# Reading an antibody interface with urease subunit gamma

An arginine sits on a loop of the target, urease subunit gamma from the Terrabacteria group, where it meets acidic, basic and aromatic side chains of an antibody Fv. What does such a site ask of a binder? All structures and binding outcomes here are computed, and none is measured.

Target sequence: MQLTQREQEKLLIFVAAELARKRQQRGLKLNYPEAMAILTAEIMEAARDGRSVAEIMTFGTTILRREDVMDGIAEMITDVQVEATFPDGTKLVTLHDPIQE

Starting antibody: VH: QVQLQQSGPRLVRPSQTLSLTCAISGDSVTDSRSAWSWIRQSPSRGLEWLGRTYFPGKARNDYAVSVKSRITVNPDTSRNQFTLQLNSVTPEDTALYYCARARGEFFHPVHGPFDYWGQGTLVTVSS VL: QSALTQPASVSGSPGQSITISCTGTSSDDVLFILLNWYQQHPDKAPKVLLYEVNHRPSGVSSRFSGSKSGNTASLTISGLQAEDQADYHCSSLLKNWQVVFGGGTKLTVL

Structure prediction before any mutation:
Amino acid sequence: MQLTQREQEKLLIFVAAELARKRQQRGLKLNYPEAMAILTAEIMEAARDGRSVAEIMTFGTTILRREDVMDGIAEMITDVQVEATFPDGTKLVTLHDPIQE
Amino acid sequence: QVQLQQSGPRLVRPSQTLSLTCAISGDSVTDSRSAWSWIRQSPSRGLEWLGRTYFPGKARNDYAVSVKSRITVNPDTSRNQFTLQLNSVTPEDTALYYCARARGEFFHPVHGPFDYWGQGTLVTVSS
Amino acid sequence: QSALTQPASVSGSPGQSITISCTGTSSDDVLFILLNWYQQHPDKAPKVLLYEVNHRPSGVSSRFSGSKSGNTASLTISGLQAEDQADYHCSSLLKNWQVVFGGGTKLTVL
């Protein structure tokens, strides 16, 4: 089965997020790629569910906490930008400073 | 089907510790999609969230600011239950105490509503 | 003081529509997209009526609907029935991961 490049990228994000969640369940603090994968996957799922860009930006600060990630990661993740598919089309979602407390 | 069964004393004297237990069936206290809370209800304060325990990895506990210095919520993974301990109680802690589950569909469990509640335990704090 | 304010009571006659409000008392601390409504009959635990503003769980009548505008969420009950007489509570997550409940609204069906 062949997937488009975009389909492959979405599958990789889903797999990376699931692996990150399993590592979190083992008690590990998340590194940068792991935190980014979870944030990106949550944005993509909320968009697929038909939540607005504004709604996603509002709750985006309650996905990960500072203690979920390794020291310095919260400060490294200042913006998360995702081109996400909504029921009415593709839109850009940007989370600003999503790991606050 | 998920059920939450509460147990614990109905009368506690001032300055003592209020302890309640919530036994879970039909779900696991360590399920990463669920969070487990204590909520109390009184005529003067209405419904008041007290705290939660959940497992984003290791156990995490969050407590309401109003009781943070006196409260502990502990999971008991071996018995599939969680407990409330509220220290140094006063008559103002007299209330109907509930345990409840919050569950998210695909987001963090604390984003979801409280979809299952225990039967409630009326706790009176009095001499 | 709760971060969410509800009227203490509302009343209506069978067949009428009523609306119960839930208003944030300050700033952007309340995540209104995550606002839930609970119905509570006497001597019973609260039951989820609506979640995430306007989503109905399976088994909840379409007579119940929700909306939000700015810092106010609204529960609308159309076609009031005697069994709708209950207490109604709003609740949401705050940005600091705390949970807040409104003070509750007693609905009387006349």
């Amino acid at each position: 089965m062949q997937l488009t490049q975009r389909e492959q990228e979405k599958l990789l994000i889903f797999v990376a997020a699931e692996l990150a969640r399993k590592r979190q369940q083992r008690g590990l603090k998340l590194n940068y790629p792991e935190a980014m994968a979870i944030l990106t996957a949550e944005i993509m799922e909320a968009a697929r569910d038909g939540r607005s860009v504004a709604e996603i930006m509002t709750f985006g600060t309650t996905i990960l906490r500072r203690e979920d990630v390794m020291d310095g990661i919260a400060e490294m993740i200042t913006d998360v930008q995702v081109e996400a598919t909504f029921p009415d089309g593709t839109k850009l979602v940007t989370l600003h400073d999503p790991i606050q407390e | 089907q998920v059920q939450l069964q509460q147990s614990g004393p109905r009368l506690v004297r001032p300055s003592q510790t209020l302890s309640l237990t919530c036994a879970i069936s039909g779900d696991s206290v360590t399920d990463s999609r669920s969070a487990w809370s204590w909520i109390r209800q009184s005529p003067s304060r209405g419904l008041e969230w007290l705290g939660r325990t959940y497992f984003p990895g290791k156990a995490r506990n969050d407590y309401a600011v109003s009781v943070k210095s006196r409260i502990t919520v502990n999971p008991d993974t071996s018995r599939n239950q969680f407990t409330l301990q509220l220290n140094s109680v006063t008559p103002e802690d007299t209330a109907l105490y509930y345990c409840a589950r919050a569950r998210g569909e695909f987001f963090h469990p604390v984003h979801g509503p409280f979809d299952y509640w225990g039967q409630g335990t009326l706790v009176t704090v009095s001499s | 003081q709760s971060a969410l304010t509800q009227p203490a009571s509302v009343s209506g006659s069978p067949g009428q529509s009523i609306t119960i409000s839930c208003t944030g008392t300050s700033s952007d601390d309340v995540l209104f997209i995550l606002l839930n409504w609970y119905q509570q009959h006497p001597d019973k635990a609260p039951k989820v009526l609506l979640y995430e503003v306007n989503h109905r769980p399976s088994g909840v009548s379409s007579r119940f609907s929700g909306s939000k505008s700015g810092n106010t969420a609204s529960l609308t009950i159309s076609g009031l029935q005697a069994e709708d007489q209950a207490d109604y509570h709003c609740s949401s997550l705050l940005k600091n991961w705390q949970v807040v409940f409104g003070g509750g609204t007693k609905l009387t069906v006349l």

HC and LC mark the antibody's heavy and light chains, numbered sequentially rather than by an antibody scheme. Residues without a chain label belong to the target.

That arginine is R65. Nearby, a target helix presents E55, F59 and T62 to the light chain and CDR-H3, while another brings Q24 and Q25 toward the heavy chain. Each design is compared with the template, the best design so far.

## 1. LC W97R

Can arginine replace tryptophan in CDR-L3? LC W97R is predicted to bind far worse, and the template stays. The tryptophan lies against T62 and R65, whereas the mutant cannot be placed reliably on the target. Losing a broad ring and bringing positive charge toward R65 may both contribute.

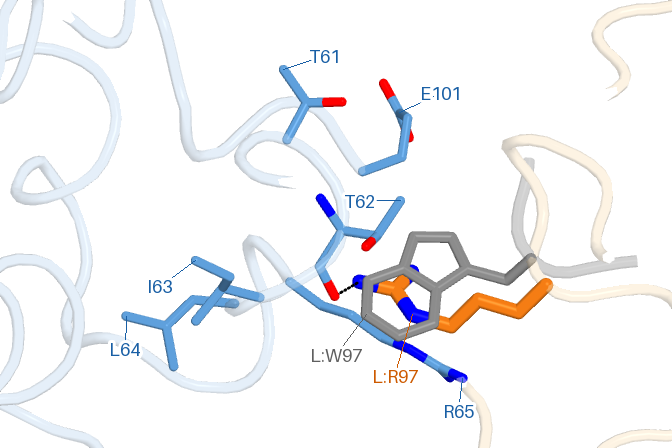
LC W97R near T62 and R65, with the old side chain gray, the new one orange and target residues blue. These views use one predicted model apiece and draw its polar contacts as dashes; the description keeps to bonds found in a majority of the models.

## 2. LC L31V

What does a shorter hydrophobic side chain do in CDR-L1? LC L31V is computed to be favorable and becomes the template. Leucine rests on T62, but valine meets T58 and F59 instead. LC L34 also gains contact with F59, and LC K68 with E55, suggesting that the smaller residue lets the light chain settle along this helix.

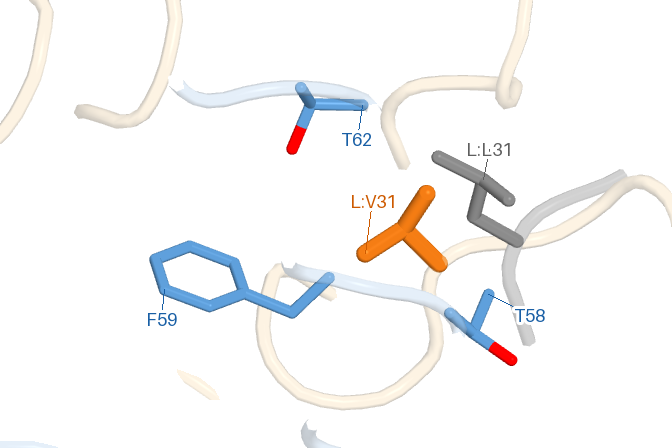
LC L31V beside target T58, F59 and T62.

## 3. HC P56Y

Suppose a CDR-H2 proline becomes tyrosine: what follows? HC P56Y leaves predicted binding about the same and is not kept. Proline only grazes Q24, while tyrosine presses against it and forms a hydrogen bond. Meanwhile, HC R60 loses contact with R65. An added hydrogen bond need not bring a net gain, perhaps because its partners must first give up water.

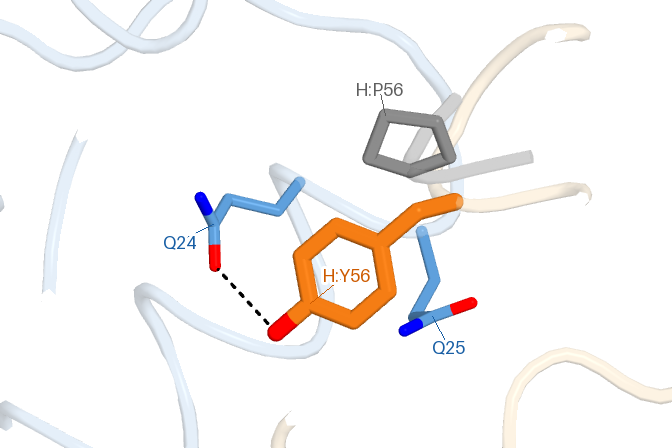
HC P56Y with target Q24 and Q25.

## 4. HC H111Q

Are histidine and glutamine interchangeable in CDR-H3? By the model, HC H111Q is far less likely to bind, so histidine stays. It lies against F59 and hydrogen-bonds to the T62 backbone. The glutamine design has no dependable bound arrangement. Although an amide can form hydrogen bonds, it probably cannot reproduce the ring's combination of packing and fixed geometry.

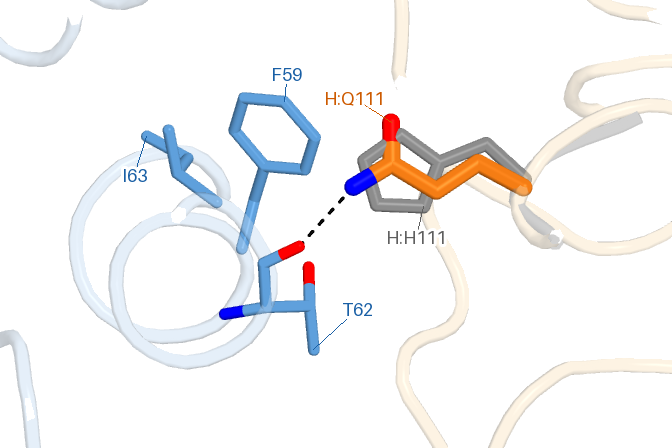
HC H111Q near target F59, T62 and I63.

## 5. LC K95N

What happens when CDR-L3 gives up a positive charge? LC K95N is computed to be roughly neutral, and the template is unchanged. Lysine leans on T58, whereas the shorter asparagine just brushes T61. Neither the charge nor that contact appears to matter much in this template.

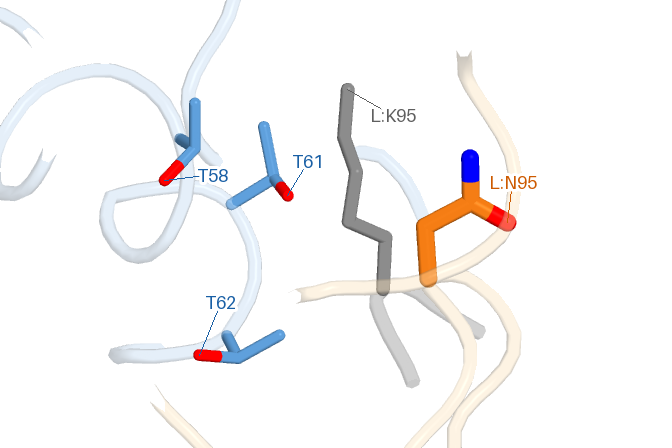
LC K95N alongside target T58, T61 and T62.

## 6. HC S32T

Does an extra methyl group matter in CDR-H1? HC S32T is predicted to bind about as well as the template and is not adopted. Serine already touches Q25, and threonine keeps that contact while adding a hydrogen bond. Either small hydroxyl residue seems to suit this glutamine.

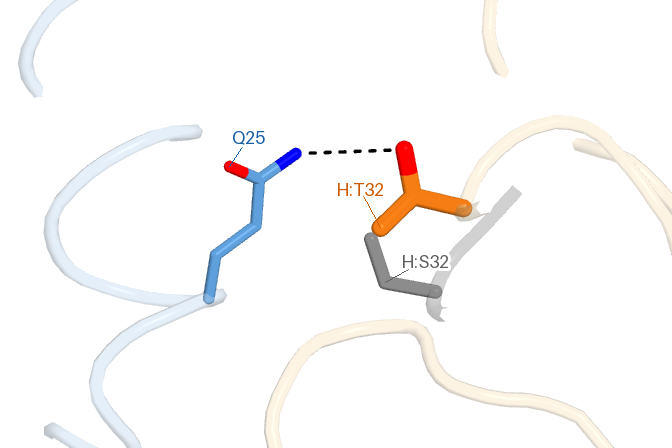
HC S32T next to target Q25.

## 7. HC R60W

How does trading charge for aromatic surface play out in CDR-H2? HC R60W is computed to be unfavorable and is set aside. Arginine forms a salt bridge with E67, despite lying against the like-charged R65. Tryptophan touches both but cannot pair charges, and the bridge from LC E52 to R51 disappears too. The lost attraction plausibly outweighs any relief from repulsion.

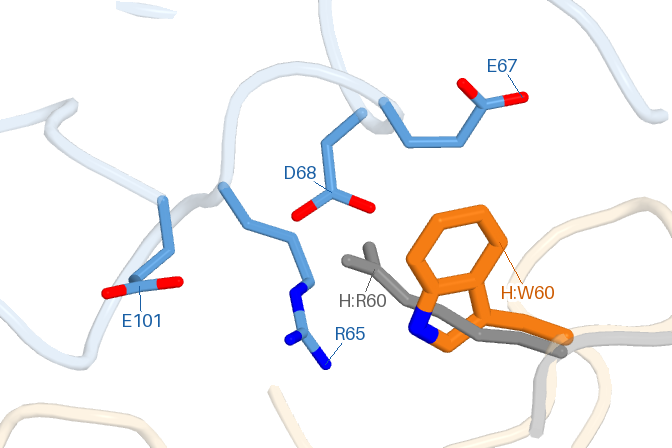
HC R60W among target R65, E67 and D68.

## 8. LC L93Y

What if a CDR-L3 leucine becomes tyrosine? Predicted binding is far worse with LC L93Y, so leucine remains. It sits against T62, and with tyrosine the model finds no convincing placement for the antibody. The larger, rigid ring may crowd the helix, though there are no mutant contacts to confirm this.

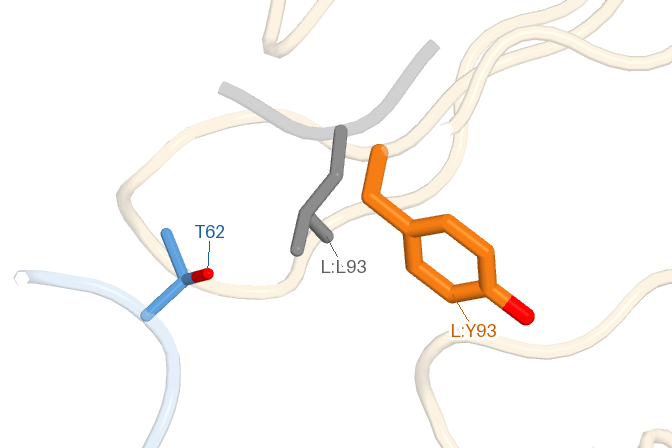
LC L93Y beside target T62.

## 9. LC W97R

Does arginine in CDR-L3 behave differently with LC V31 present? LC W97R is again computed to be strongly unfavorable and is dropped. In this template, tryptophan spans T62, I63, R65 and E101, while the mutant again lacks a reliable complex. The change in CDR-L1 apparently cannot compensate for losing that surface.

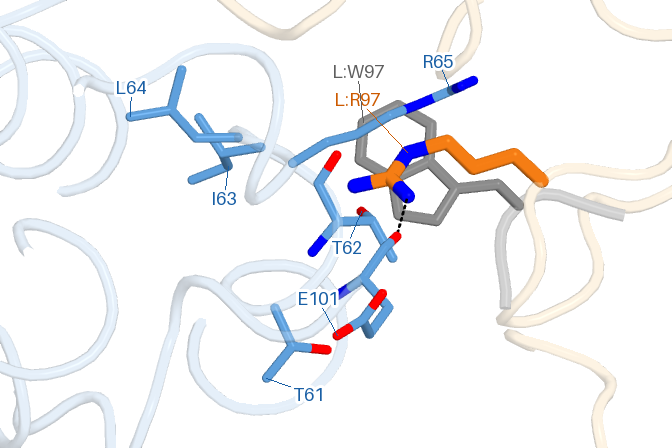
LC W97R with target T62, I63, R65 and E101.

## 10. LC W97Y

And what about tyrosine at the same position? LC W97Y is about as likely to bind, by the model, and the template keeps tryptophan. Tyrosine still covers T62 and R65, giving up I63 and E101 but hydrogen-bonding to the T62 backbone.

Elsewhere, HC H108 replaces HC F107 against E42, HC H111 gains packing with T62, and LC L34 leaves F59. The comparison with arginine suggests that an uncharged aromatic ring supplies much of what this position needs.

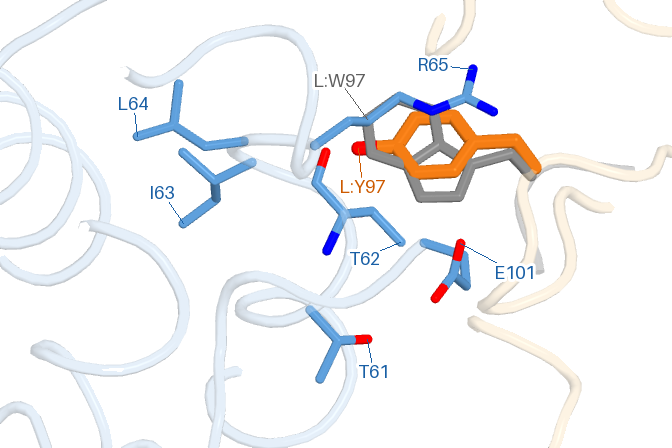
LC W97Y near target T62, I63, R65 and E101.

## 11. HC G57P

What comes of stiffening CDR-H2? HC G57P makes little difference to predicted binding and is not carried forward. Glycine skims Q24, Q25 and G27, while proline makes fuller contact with G27. LC W97 also reaches L64, but LC E52 loses its salt bridge with R51. These gains and losses may cancel.

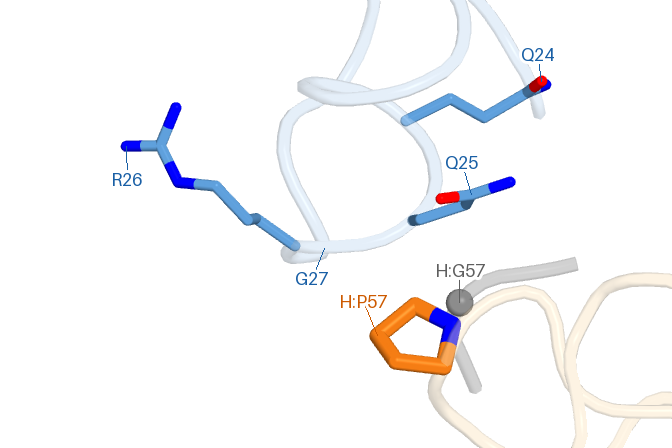
HC G57P beside target Q24, Q25 and G27.

## 12. LC W97E

How does a negative charge fare in CDR-L3? LC W97E is predicted to bind far worse, and the template stands. Tryptophan covers T62, I63, R65 and E101, but the glutamate design yields no trustworthy complex. One might expect glutamate to pair with R65. Since both charges fare badly and tyrosine is tolerated, loss of aromatic packing is a likelier explanation than the sign of the charge.

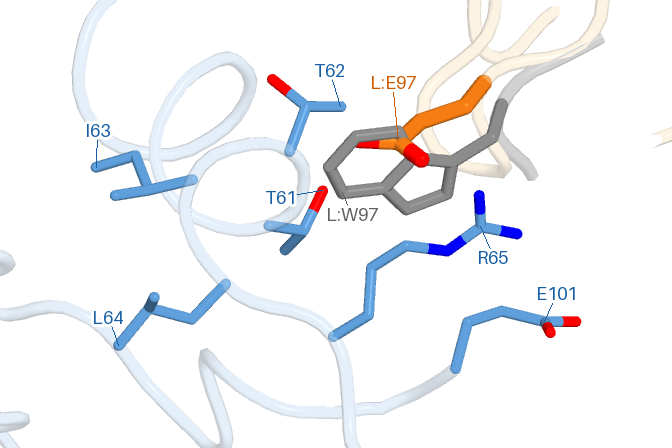
LC W97E laid onto the template's pose, near target T62, I63, R65 and E101.

## 13. HC P56L

What does leucine do in place of the CDR-H2 proline? HC P56L is predicted to bind far better and becomes the template. Leucine rests against Q24, which proline hardly reaches. LC I33 gains I56 and LC K95 gains T61, while HC R60 leaves the like-charged R65 and LC E52 loses its salt bridge with R51.

Tyrosine also reaches Q24 and separates the arginines, without a predicted gain, so those changes alone are insufficient. Leucine's branched shape may allow a better fit across both chains.

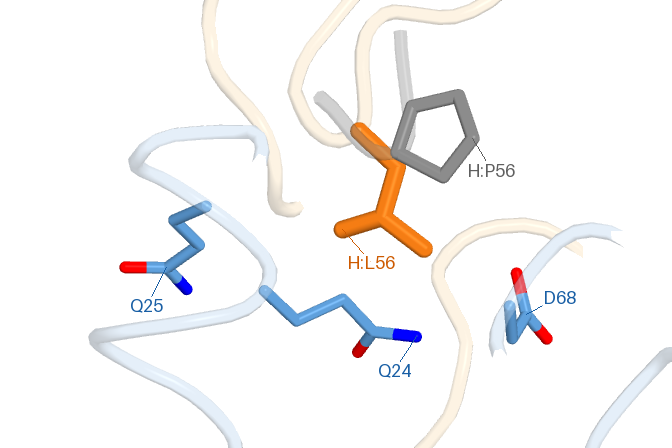
HC P56L with target Q24, Q25 and D68.

## 14. LC F32L

Does it matter whether a CDR-L1 side chain is aromatic or aliphatic? LC F32L is less likely to bind, by the model, so phenylalanine stays. Both residues only brush E55, so direct contact does not explain the result. The effect may be indirect: LC I33 loses I56 and LC K68 approaches the like-charged R51, although LC W97 gains E101.

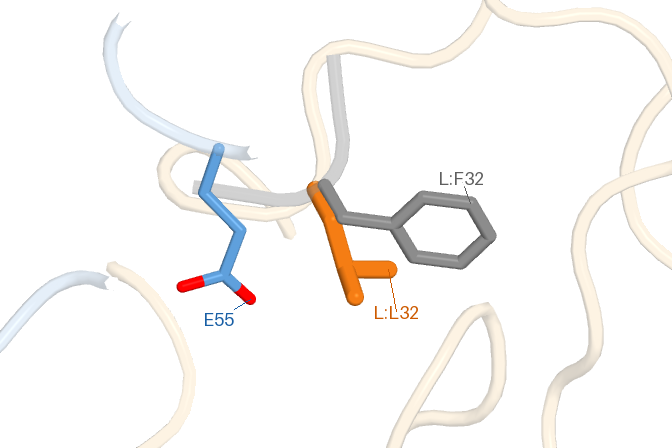
LC F32L next to target E55.

## 15. HC F107T

What follows when a CDR-H3 ring becomes a small polar group? HC F107T is computed to be favorable and joins the template. Phenylalanine lies against E42, while threonine scarcely meets it. Less contact may help because a hydrophobic ring shields a carboxylate from water without offering a strong polar partner. Threonine could leave E42 better hydrated.

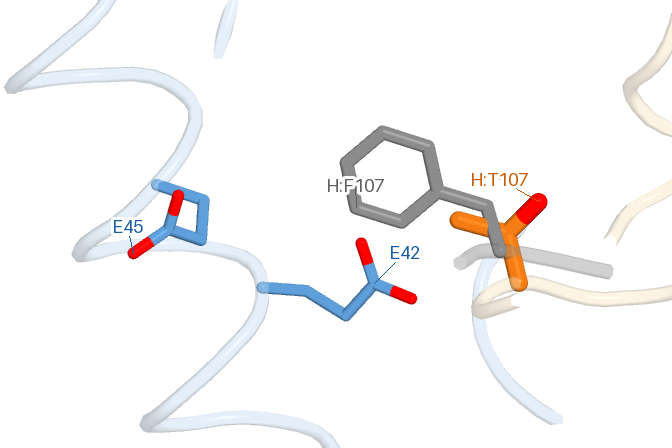
HC F107T near target E42 and E45.

## 16. HC R52Y

What if tyrosine replaces an arginine in CDR-H2? HC R52Y is predicted to bind worse and is not retained. The arginine sits near R65, an apparent repulsion. Yet tyrosine makes no consistent target contact, and HC Y54 loses its hydrogen bond to R65. The arginine may help position that neighbor.

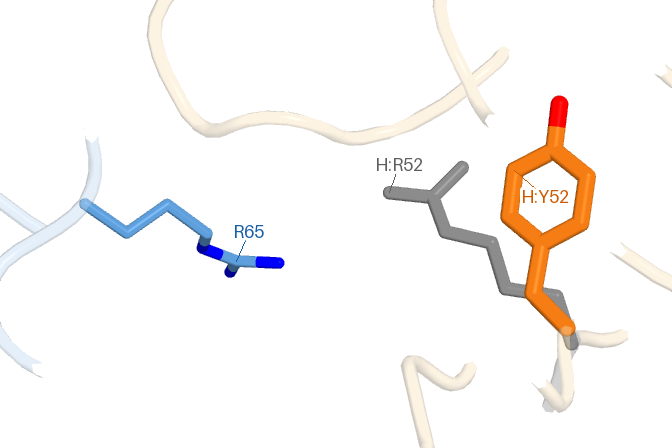
HC R52Y beside target R65.

## 17. LC W97R

With HC L56 and HC T107 in place, how does arginine fare in CDR-L3? LC W97R remains far less likely to bind, by the model, and tryptophan stays. Here arginine hydrogen-bonds to the T62 and I63 backbones, but packing across T62, I63, L64 and R65 shrinks to the like-charged R65 alone.

HC H111 gains a hydrogen bond to T62, while HC Y54 loses its bond to R65 and LC K95 leaves T61. The new polar contacts seem a poor exchange for the ring.

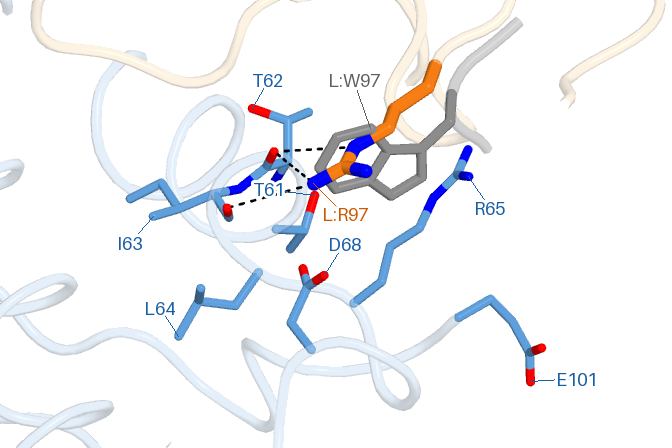
LC W97R among target T62, I63, L64 and R65.

## 18. HC L56S

How does serine compare with leucine in CDR-H2? HC L56S is computed to be unfavorable, so leucine is kept. Its packing against Q24 gives way to glancing contacts with Q24 and D68. HC R60 also loses its salt bridge with D68, and LC W97 loses I63. Serine is probably too small to support the same fit.

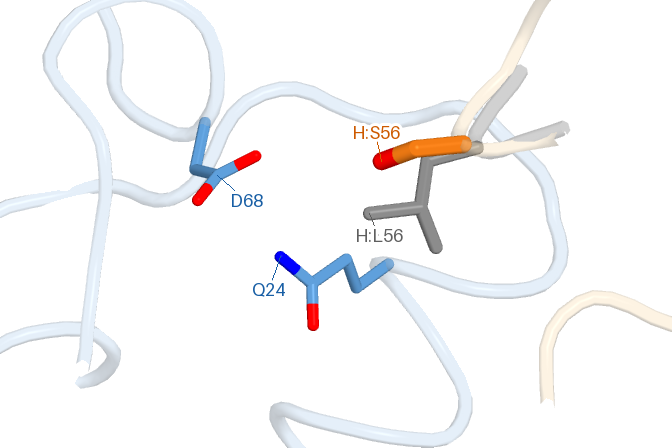
HC L56S with target Q24 and D68.

## What does this target want from a binder?

The best design overall carries LC L31V, HC P56L and HC F107T. It is predicted to bind far better than the start, with a confidently modelled interface.

Final antibody: VH: QVQLQQSGPRLVRPSQTLSLTCAISGDSVTDSRSAWSWIRQSPSRGLEWLGRTYFLGKARNDYAVSVKSRITVNPDTSRNQFTLQLNSVTPEDTALYYCARARGEFTHPVHGPFDYWGQGTLVTVSS VL: QSALTQPASVSGSPGQSITISCTGTSSDDVVFILLNWYQQHPDKAPKVLLYEVNHRPSGVSSRFSGSKSGNTASLTISGLQAEDQADYHCSSLLKNWQVVFGGGTKLTVL

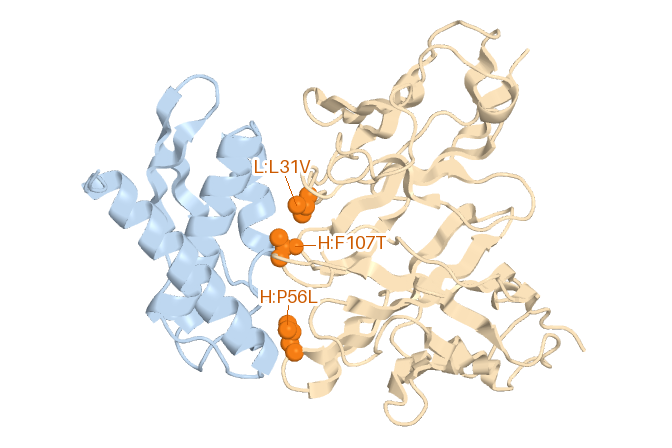
The whole final complex, with the target pale blue, the antibody pale orange and side chains that differ from the start as orange spheres.

The predictions favor a close fit along the target from F59 to R65. That means an aromatic ring at LC 97, either tryptophan or tyrosine, leucine at LC 93 against T62, and histidine at HC 111 to meet F59 and the T62 backbone. Compact valine at LC 31 joins LC I33 and LC L34 around F59.

Around this core, they favor leucine at HC 56 against Q24, arginine at HC 60 to pair with E67 and D68, and small, polar threonine over phenylalanine at HC 107 near E42. HC R52 and LC F32 appear worth keeping, perhaps for their effects on neighbors. HC 32, HC 57 and LC 95 tolerate the mutations tried.

The predictions weigh most heavily against a charged residue at LC 97, a bulky ring at LC 93 and glutamine at HC 111. On this target, they suggest that side-chain shape and chemical match are better guides than added hydrogen bonds alone.